# A minibinder against a Pseudomonas OmpR/PhoB-type domain

A methionine on a surface helix marks this site on the target, an OmpR/PhoB-type domain-containing protein from Pseudomonas. Around it lie a leucine, a pair of threonines and several arginines and lysines. The binder has 63 residues and three helices. All structures and effects on binding described here come from computation, not measurement.

Target sequence: MDTALSTRPEHWVFDFTARELRTTHICIHLTSTESLLIKTLMHSHSRICSKQQLILGIDKDIHRYSGLEMCLSRLQLKFKDAFGERLFRSVRNCGYCLVQDLQTPLPNGKALGRLHRHQGAGSSPVSQV

Starting binder: PTITDDDIPDIFDKYDDRVLDAYKELRERYRRENGLDDNDDDDEIDELFSDEFKRLIREIASS

In the starting model, binder helix 1 reaches the target's Arg86, Ser90 and Tyr96, helix 2 lies against its Leu77, and helix 3 runs from its Thr31 and Thr33 past its Met70. Every mutation is in the binder, and each mutant is built on and compared with the reference, the best design up to that point.

## Binder helix 3

Once Glu47Thr is made, the binder is predicted to grip the target more tightly than the starting design does. Threonine keeps the glutamate's contact with target Tyr65 but gives up its hydrogen bond to the target Ser66 backbone. A salt bridge between binder Lys54 and target Glu69 also disappears, so the contacts do not explain the gain. This mutant becomes the reference.

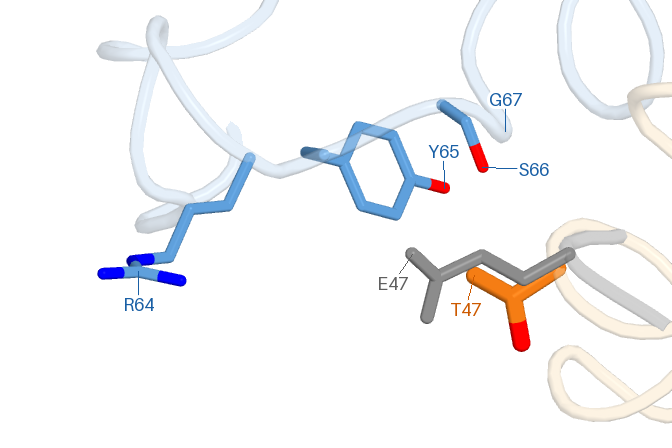
Glu47Thr near target Tyr65 and Ser66, with the old side chain gray, the new one orange and target residues blue, as in all close-ups. Only one of the repeated predictions is pictured each time, with dashes for its possible hydrogen bonds; only those that persist from model to model count as bonds in the text.

For Ile45Trp, the computed outcome is negative for binding. The isoleucine rests against target Met70, whereas tryptophan finds no lasting partner. The bulky ring probably cannot occupy the same hydrophobic spot, and Ile45 stays.

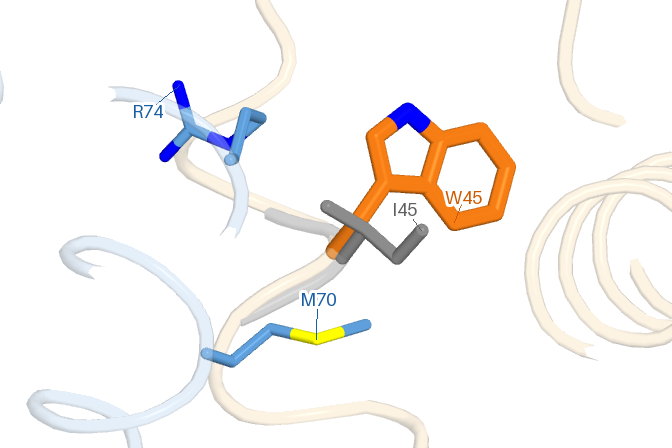
Ile45Trp with target Met70 and Arg74.

## Binder position 13 and target Arg86

The calculation for Asp13Leu/Phe53His gives much weaker binding. In helix 1, leucine exchanges a salt bridge with target Arg86 for contact and a backbone hydrogen bond with target Ser90. In helix 3, histidine touches only target Met70, where phenylalanine also reaches Glu69 and Ser73. Either change could be responsible, and neither is kept.

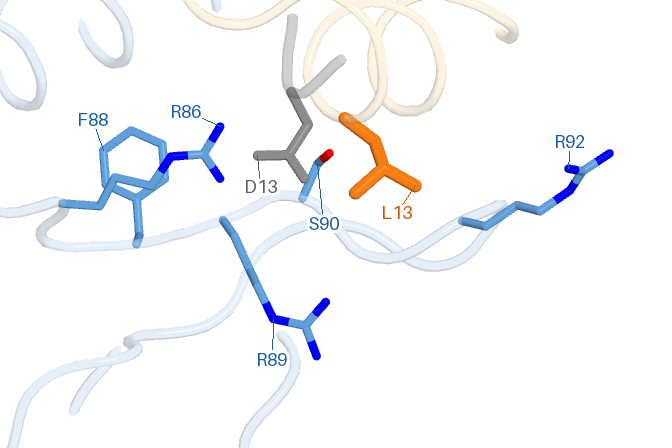
Asp13Leu with target Arg86, Arg89 and Ser90.

Under Asp13Ala, predicted affinity falls sharply. Alanine only grazes target Gln76 and Arg86, the salt bridge is gone, and binder Thr47 leaves target Tyr65. This single mutation suggests that the acid matters beside the target's arginines, and its removal could also account for the preceding result. Asp13 is retained.

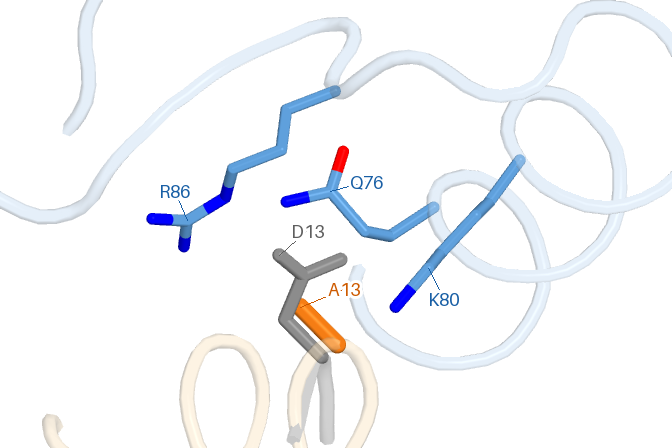
Asp13Ala with target Gln76, Lys80 and Arg86, the old binder laid onto the new pose.

## The target's threonine pair and helical face

With Asp43Glu/Thr47Glu, the modelled grip is tighter than that of the reference. At the start of helix 3, Glu43 preserves the hydrogen bonds to target Thr31 and Thr33 and now leans against Thr31, though it loses the salt bridge to target Arg74. The restored Glu47 still touches target Tyr65. The mutant becomes the reference, and since it differs from the starting design only by Asp43Glu, the longer acid appears to suit the threonine pair.

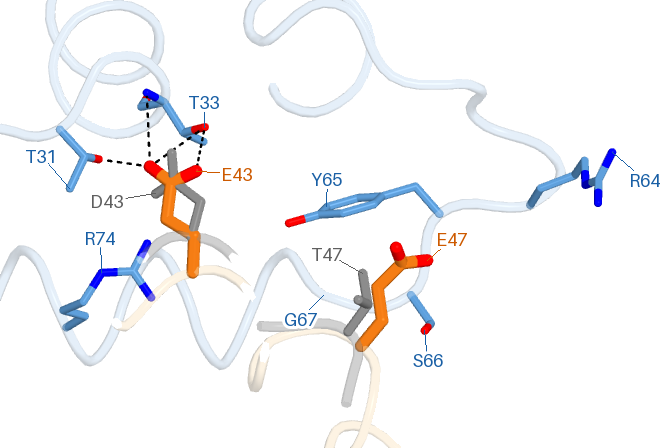
Asp43Glu/Thr47Glu with target Thr31, Thr33, Tyr65 and Arg74.

Against this reference, Asp16Ile/Glu43Asp/Ser50Leu is computed to be strongly unfavorable and is discarded. Ile16, in helix 2, cannot form the aspartate's salt bridges to target Lys80 and Arg86. Leu50, in helix 3, trades a hydrogen bond with target Ser66 for contact with Met70. Asp43 regains the bridge to target Arg74. The lost polar contacts are a plausible cause, but the mutations cannot be separated.

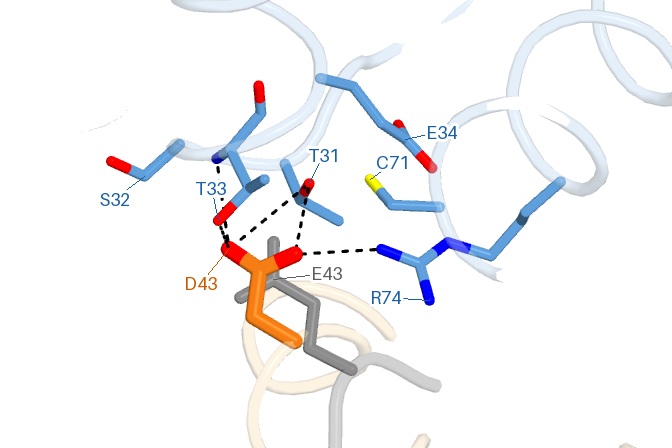
Glu43Asp with target Thr31, Thr33 and Arg74.

Much weaker binding is predicted for Tyr23Met. The tyrosine, in helix 2, spans target Met70, Ser73, Arg74 and Leu77, while methionine reaches only Ser73 and Arg74. Binder Phe12 also loses target Leu72 and Phe88. A flexible chain seems a poor substitute for the broad ring on this helical surface, and Tyr23 stays.

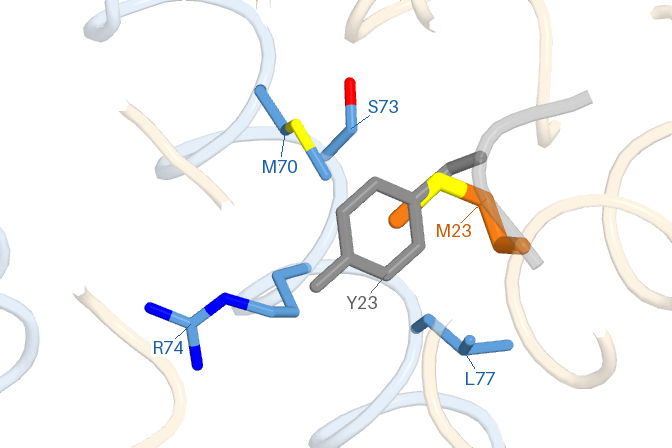
Tyr23Met with target Met70, Ser73, Arg74 and Leu77.

## The target's basic patch

Under Asp13Pro/Phe49Glu/Ser50Ala, computed affinity drops steeply and the binder shifts on the target. Pro13 contacts target Gln76 and Lys80 in place of the salt bridges to Arg86 and Arg89, and proline may also disturb helix 1. Glu49 puts a charge against hydrophobic target Met70, and Ala50 cannot supply the serine's hydrogen bond to target Ser66. Any of these could contribute, and none is carried forward.

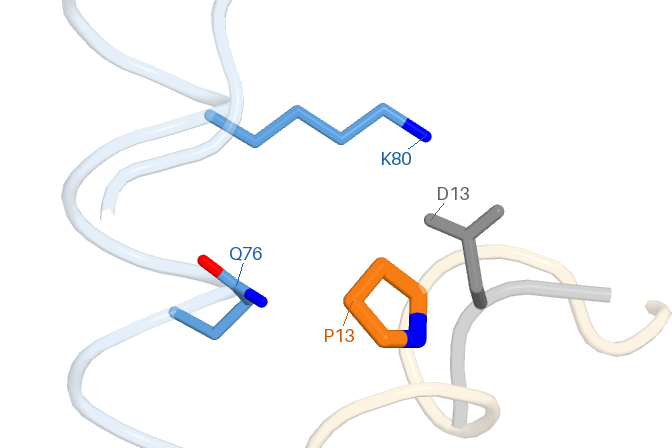
Asp13Pro with target Gln76 and Lys80, the old binder laid onto the new pose.

Once Asp16Glu is made, the binder is expected to hold the target about as tightly as the reference does. Glutamate keeps the salt bridges to target Lys80 and Arg86 and adds a hydrogen bond to Gln76. Elsewhere, binder Asp10 pairs with target Arg92, while binder Asp13 loses a hydrogen bond to the target Ser90 backbone. Either acid seems to serve, and the reference is unchanged.

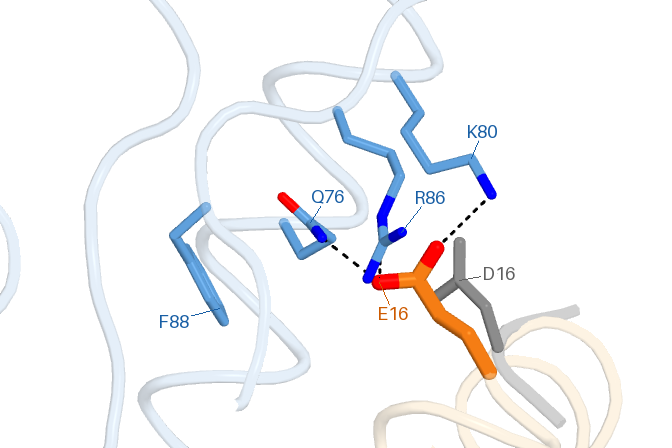
Asp16Glu with target Gln76, Lys80 and Arg86.

## Around target Met70 and Arg74

The computed effect of Ile45Arg on binding is negative. Arginine only brushes target Met70, and binder Phe12 loses contact with target Leu72, Ser73 and Phe88. A new salt bridge from binder Glu43 to target Lys60 evidently does not compensate. As with tryptophan, the result points to a compact hydrophobic side chain here, so Ile45 remains.

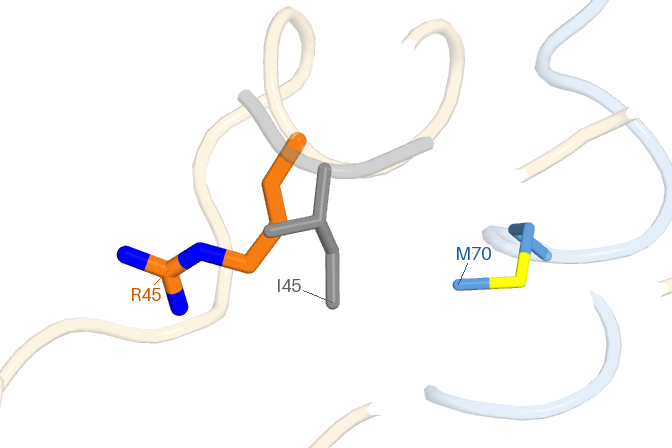
Ile45Arg with target Met70.

For Asp42Glu, the model gives essentially unaltered binding. The aspartate, in the loop before helix 3, hardly reaches target Arg74. Glutamate contacts target Thr31 and Arg74 and forms a salt bridge with Lys78, but it also approaches target Glu34. Attraction and repulsion may cancel, and the mutation is not adopted.

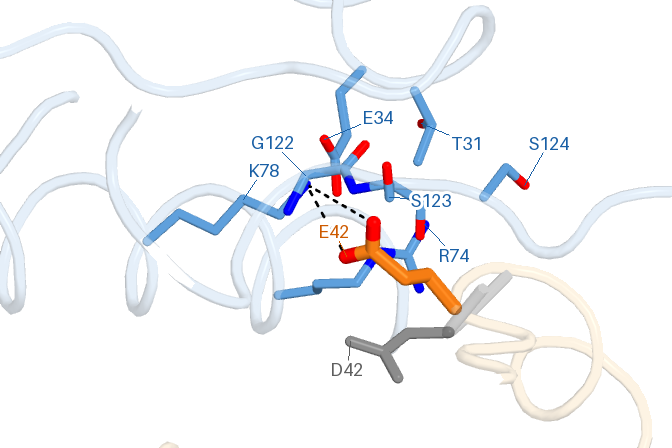
Asp42Glu with target Thr31, Glu34, Arg74 and Lys78, the old binder laid onto the new pose.

Under Tyr23Gln/Glu47Lys, predicted affinity moves downward. Glutamine touches target Met70, Ser73 and Arg74 and hydrogen-bonds to Ser73, but falls short of Leu77. Lys47 keeps the contact with target Tyr65 while reversing the charge. Binder Glu43 and Ile45 also lose target Thr31 and Met70, respectively. The cost cannot be assigned to either mutation, and both are dropped.

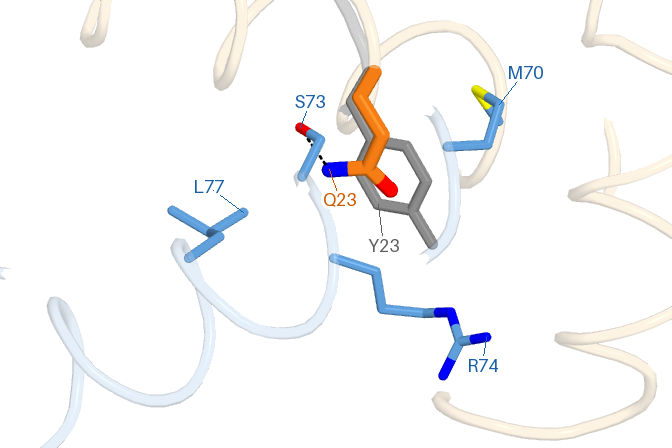
Tyr23Gln with target Met70, Ser73, Arg74 and Leu77.

## The target's strands and adjoining loop

With Pro9Val/Asp10Asn/Asp16Glu, the binder is predicted to grip more tightly than the reference. In helix 1, Val9 sits against target Gly95 and Tyr96, giving up the proline's backbone hydrogen bond to Ser90. Asn10 lies along target Arg92 and hydrogen-bonds to the side chain and backbone of Asn93, whereas the aspartate makes only glancing contacts. Glu16 bonds to target Gln76 and keeps the bridge to Arg86, though not to Lys80. Binder Asp5 gains a salt bridge with target Lys51.

Because Asp16Glu alone is neutral in the predictions, the gain probably involves position 9, position 10 or both. All three mutations enter the reference.

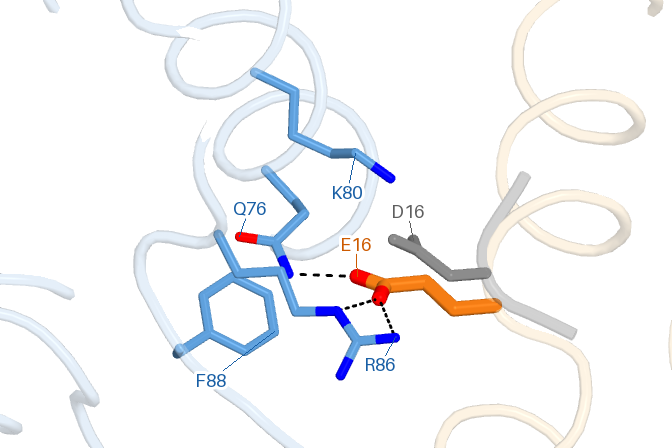
Asp16Glu with target Gln76, Lys80 and Arg86.

## The target helix from Glu69 to Lys78

Relative to the new reference, the computed outcome of Tyr23Ala/Arg27Leu/Phe53His is flat. Ala23 retains only target Met70, but Leu27, a turn further along helix 2, contacts target Arg74, where the arginine has no stable partner. His53 touches target Glu69 and Met70 as phenylalanine does. Leucine may make up for part of the missing ring, although no mutant tests it alone. The reference stands.

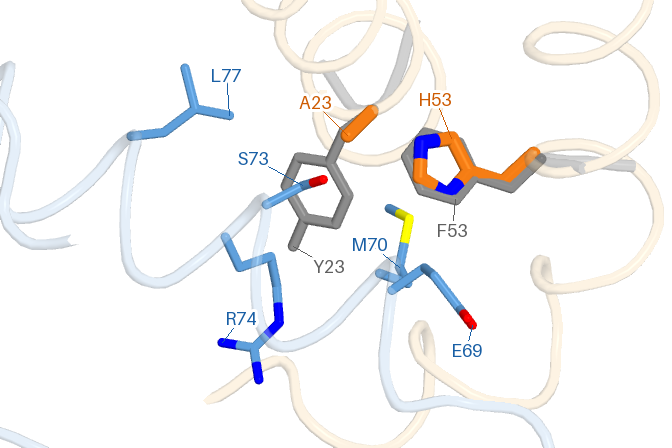
Tyr23Ala and Phe53His with target Glu69, Met70, Ser73, Arg74 and Leu77.

Weaker binding is computed for Tyr23Val. Valine touches target Met70 and Ser73 but not Arg74 or Leu77, and binder Ile45 loses Met70. Binder Arg27 now sits close to the like-charged target Arg74, a repulsion that the preceding mutant's leucine would avoid. Shrinking position 23 thus seems costly unless other changes offset it, and Tyr23 is kept.

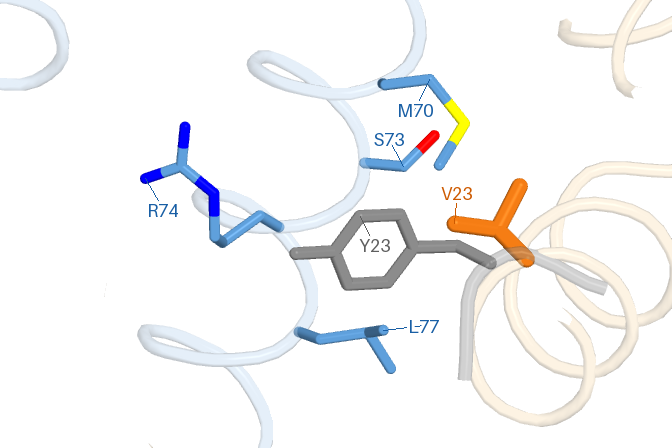
Tyr23Val with target Met70, Ser73, Arg74 and Leu77.

Under Asp42Glu, now made on the current reference, predicted affinity barely moves. The glutamate forms salt bridges with target Arg74 and Lys78, but again lies near target Glu34, and binder Asp41 loses contact with target Thr31. The added ion pairs bring no net benefit, so Asp42 stays.

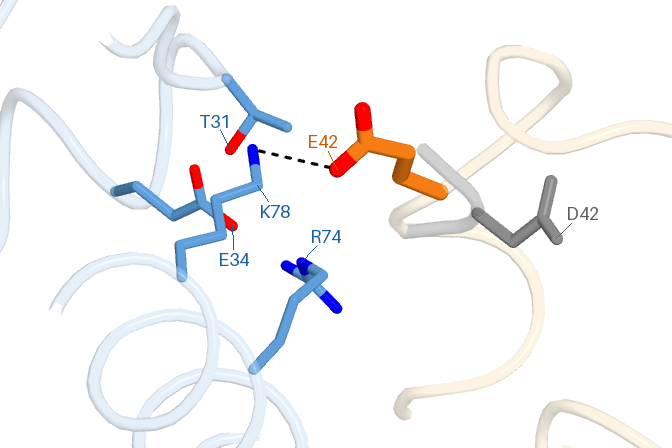
Asp42Glu with target Thr31, Glu34, Arg74 and Lys78.

Once Asp42Glu/Asp51Glu/Phe53His is made, the modelled grip is about the same as that of the reference. Here Glu42 only skims target Arg74, and position 51 in helix 3 makes no persistent contact with either acid. His53 preserves the contacts with target Glu69 and Met70, suggesting that either ring is tolerated. None of the mutations is adopted.

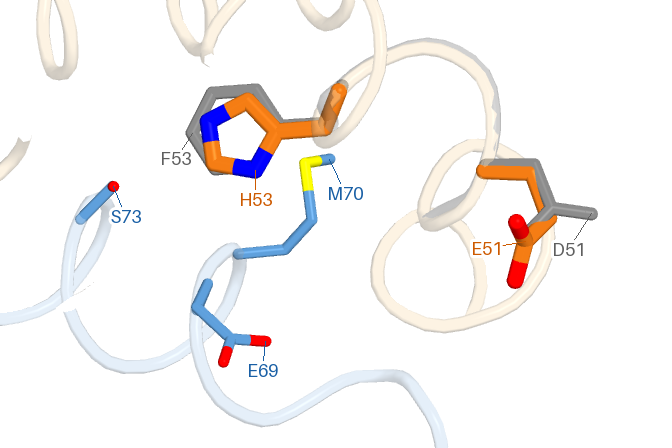
Phe53His and Asp51Glu with target Glu69, Met70 and Ser73.

## What the target asks of a binder

The best design carries Pro9Val/Asp10Asn/Asp16Glu/Asp43Glu. It is predicted to bind far better than the starting design, and its interface is modelled with confidence.

Final binder: PTITDDDIVNIFDKYEDRVLDAYKELRERYRRENGLDDNDDDEEIDELFSDEFKRLIREIASS

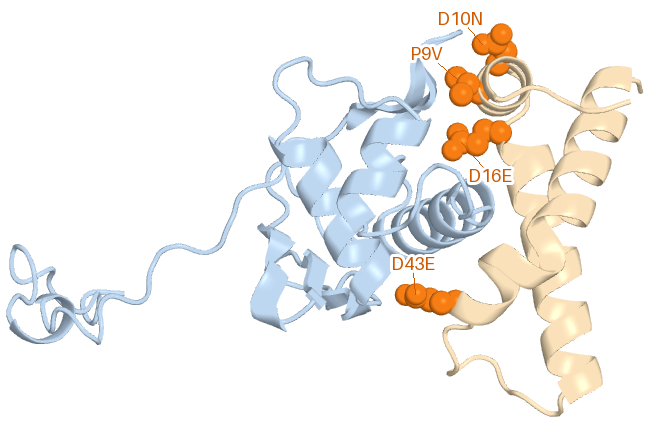
The final complex, with the target pale blue, the binder pale orange and the side chains that differ from the start as orange spheres.

The predictions favor hydrophobic cover for the target helix bearing Met70 and Leu77, supplied by a broad aromatic side chain at binder position 23, isoleucine at 45 and a ring at 53. Around this core they favor acids: aspartate at 13 toward target Arg86 and Arg89, either acid at 16 toward Arg86, and glutamate at 43 for Thr31 and Thr33. Val9 and Asn10, tested only together, suit the target surface from Arg92 to Tyr96. Binder Ser50 hydrogen-bonds to target Ser66, although its contribution is never isolated.

The changes to avoid, by the same predictions, are removing the charge at binder position 13, placing tryptophan or arginine at 45, and replacing Tyr23 on its own with a smaller or more flexible side chain. A longer acid at position 42 adds contacts near target Arg74 and Lys78 but offers no computed gain.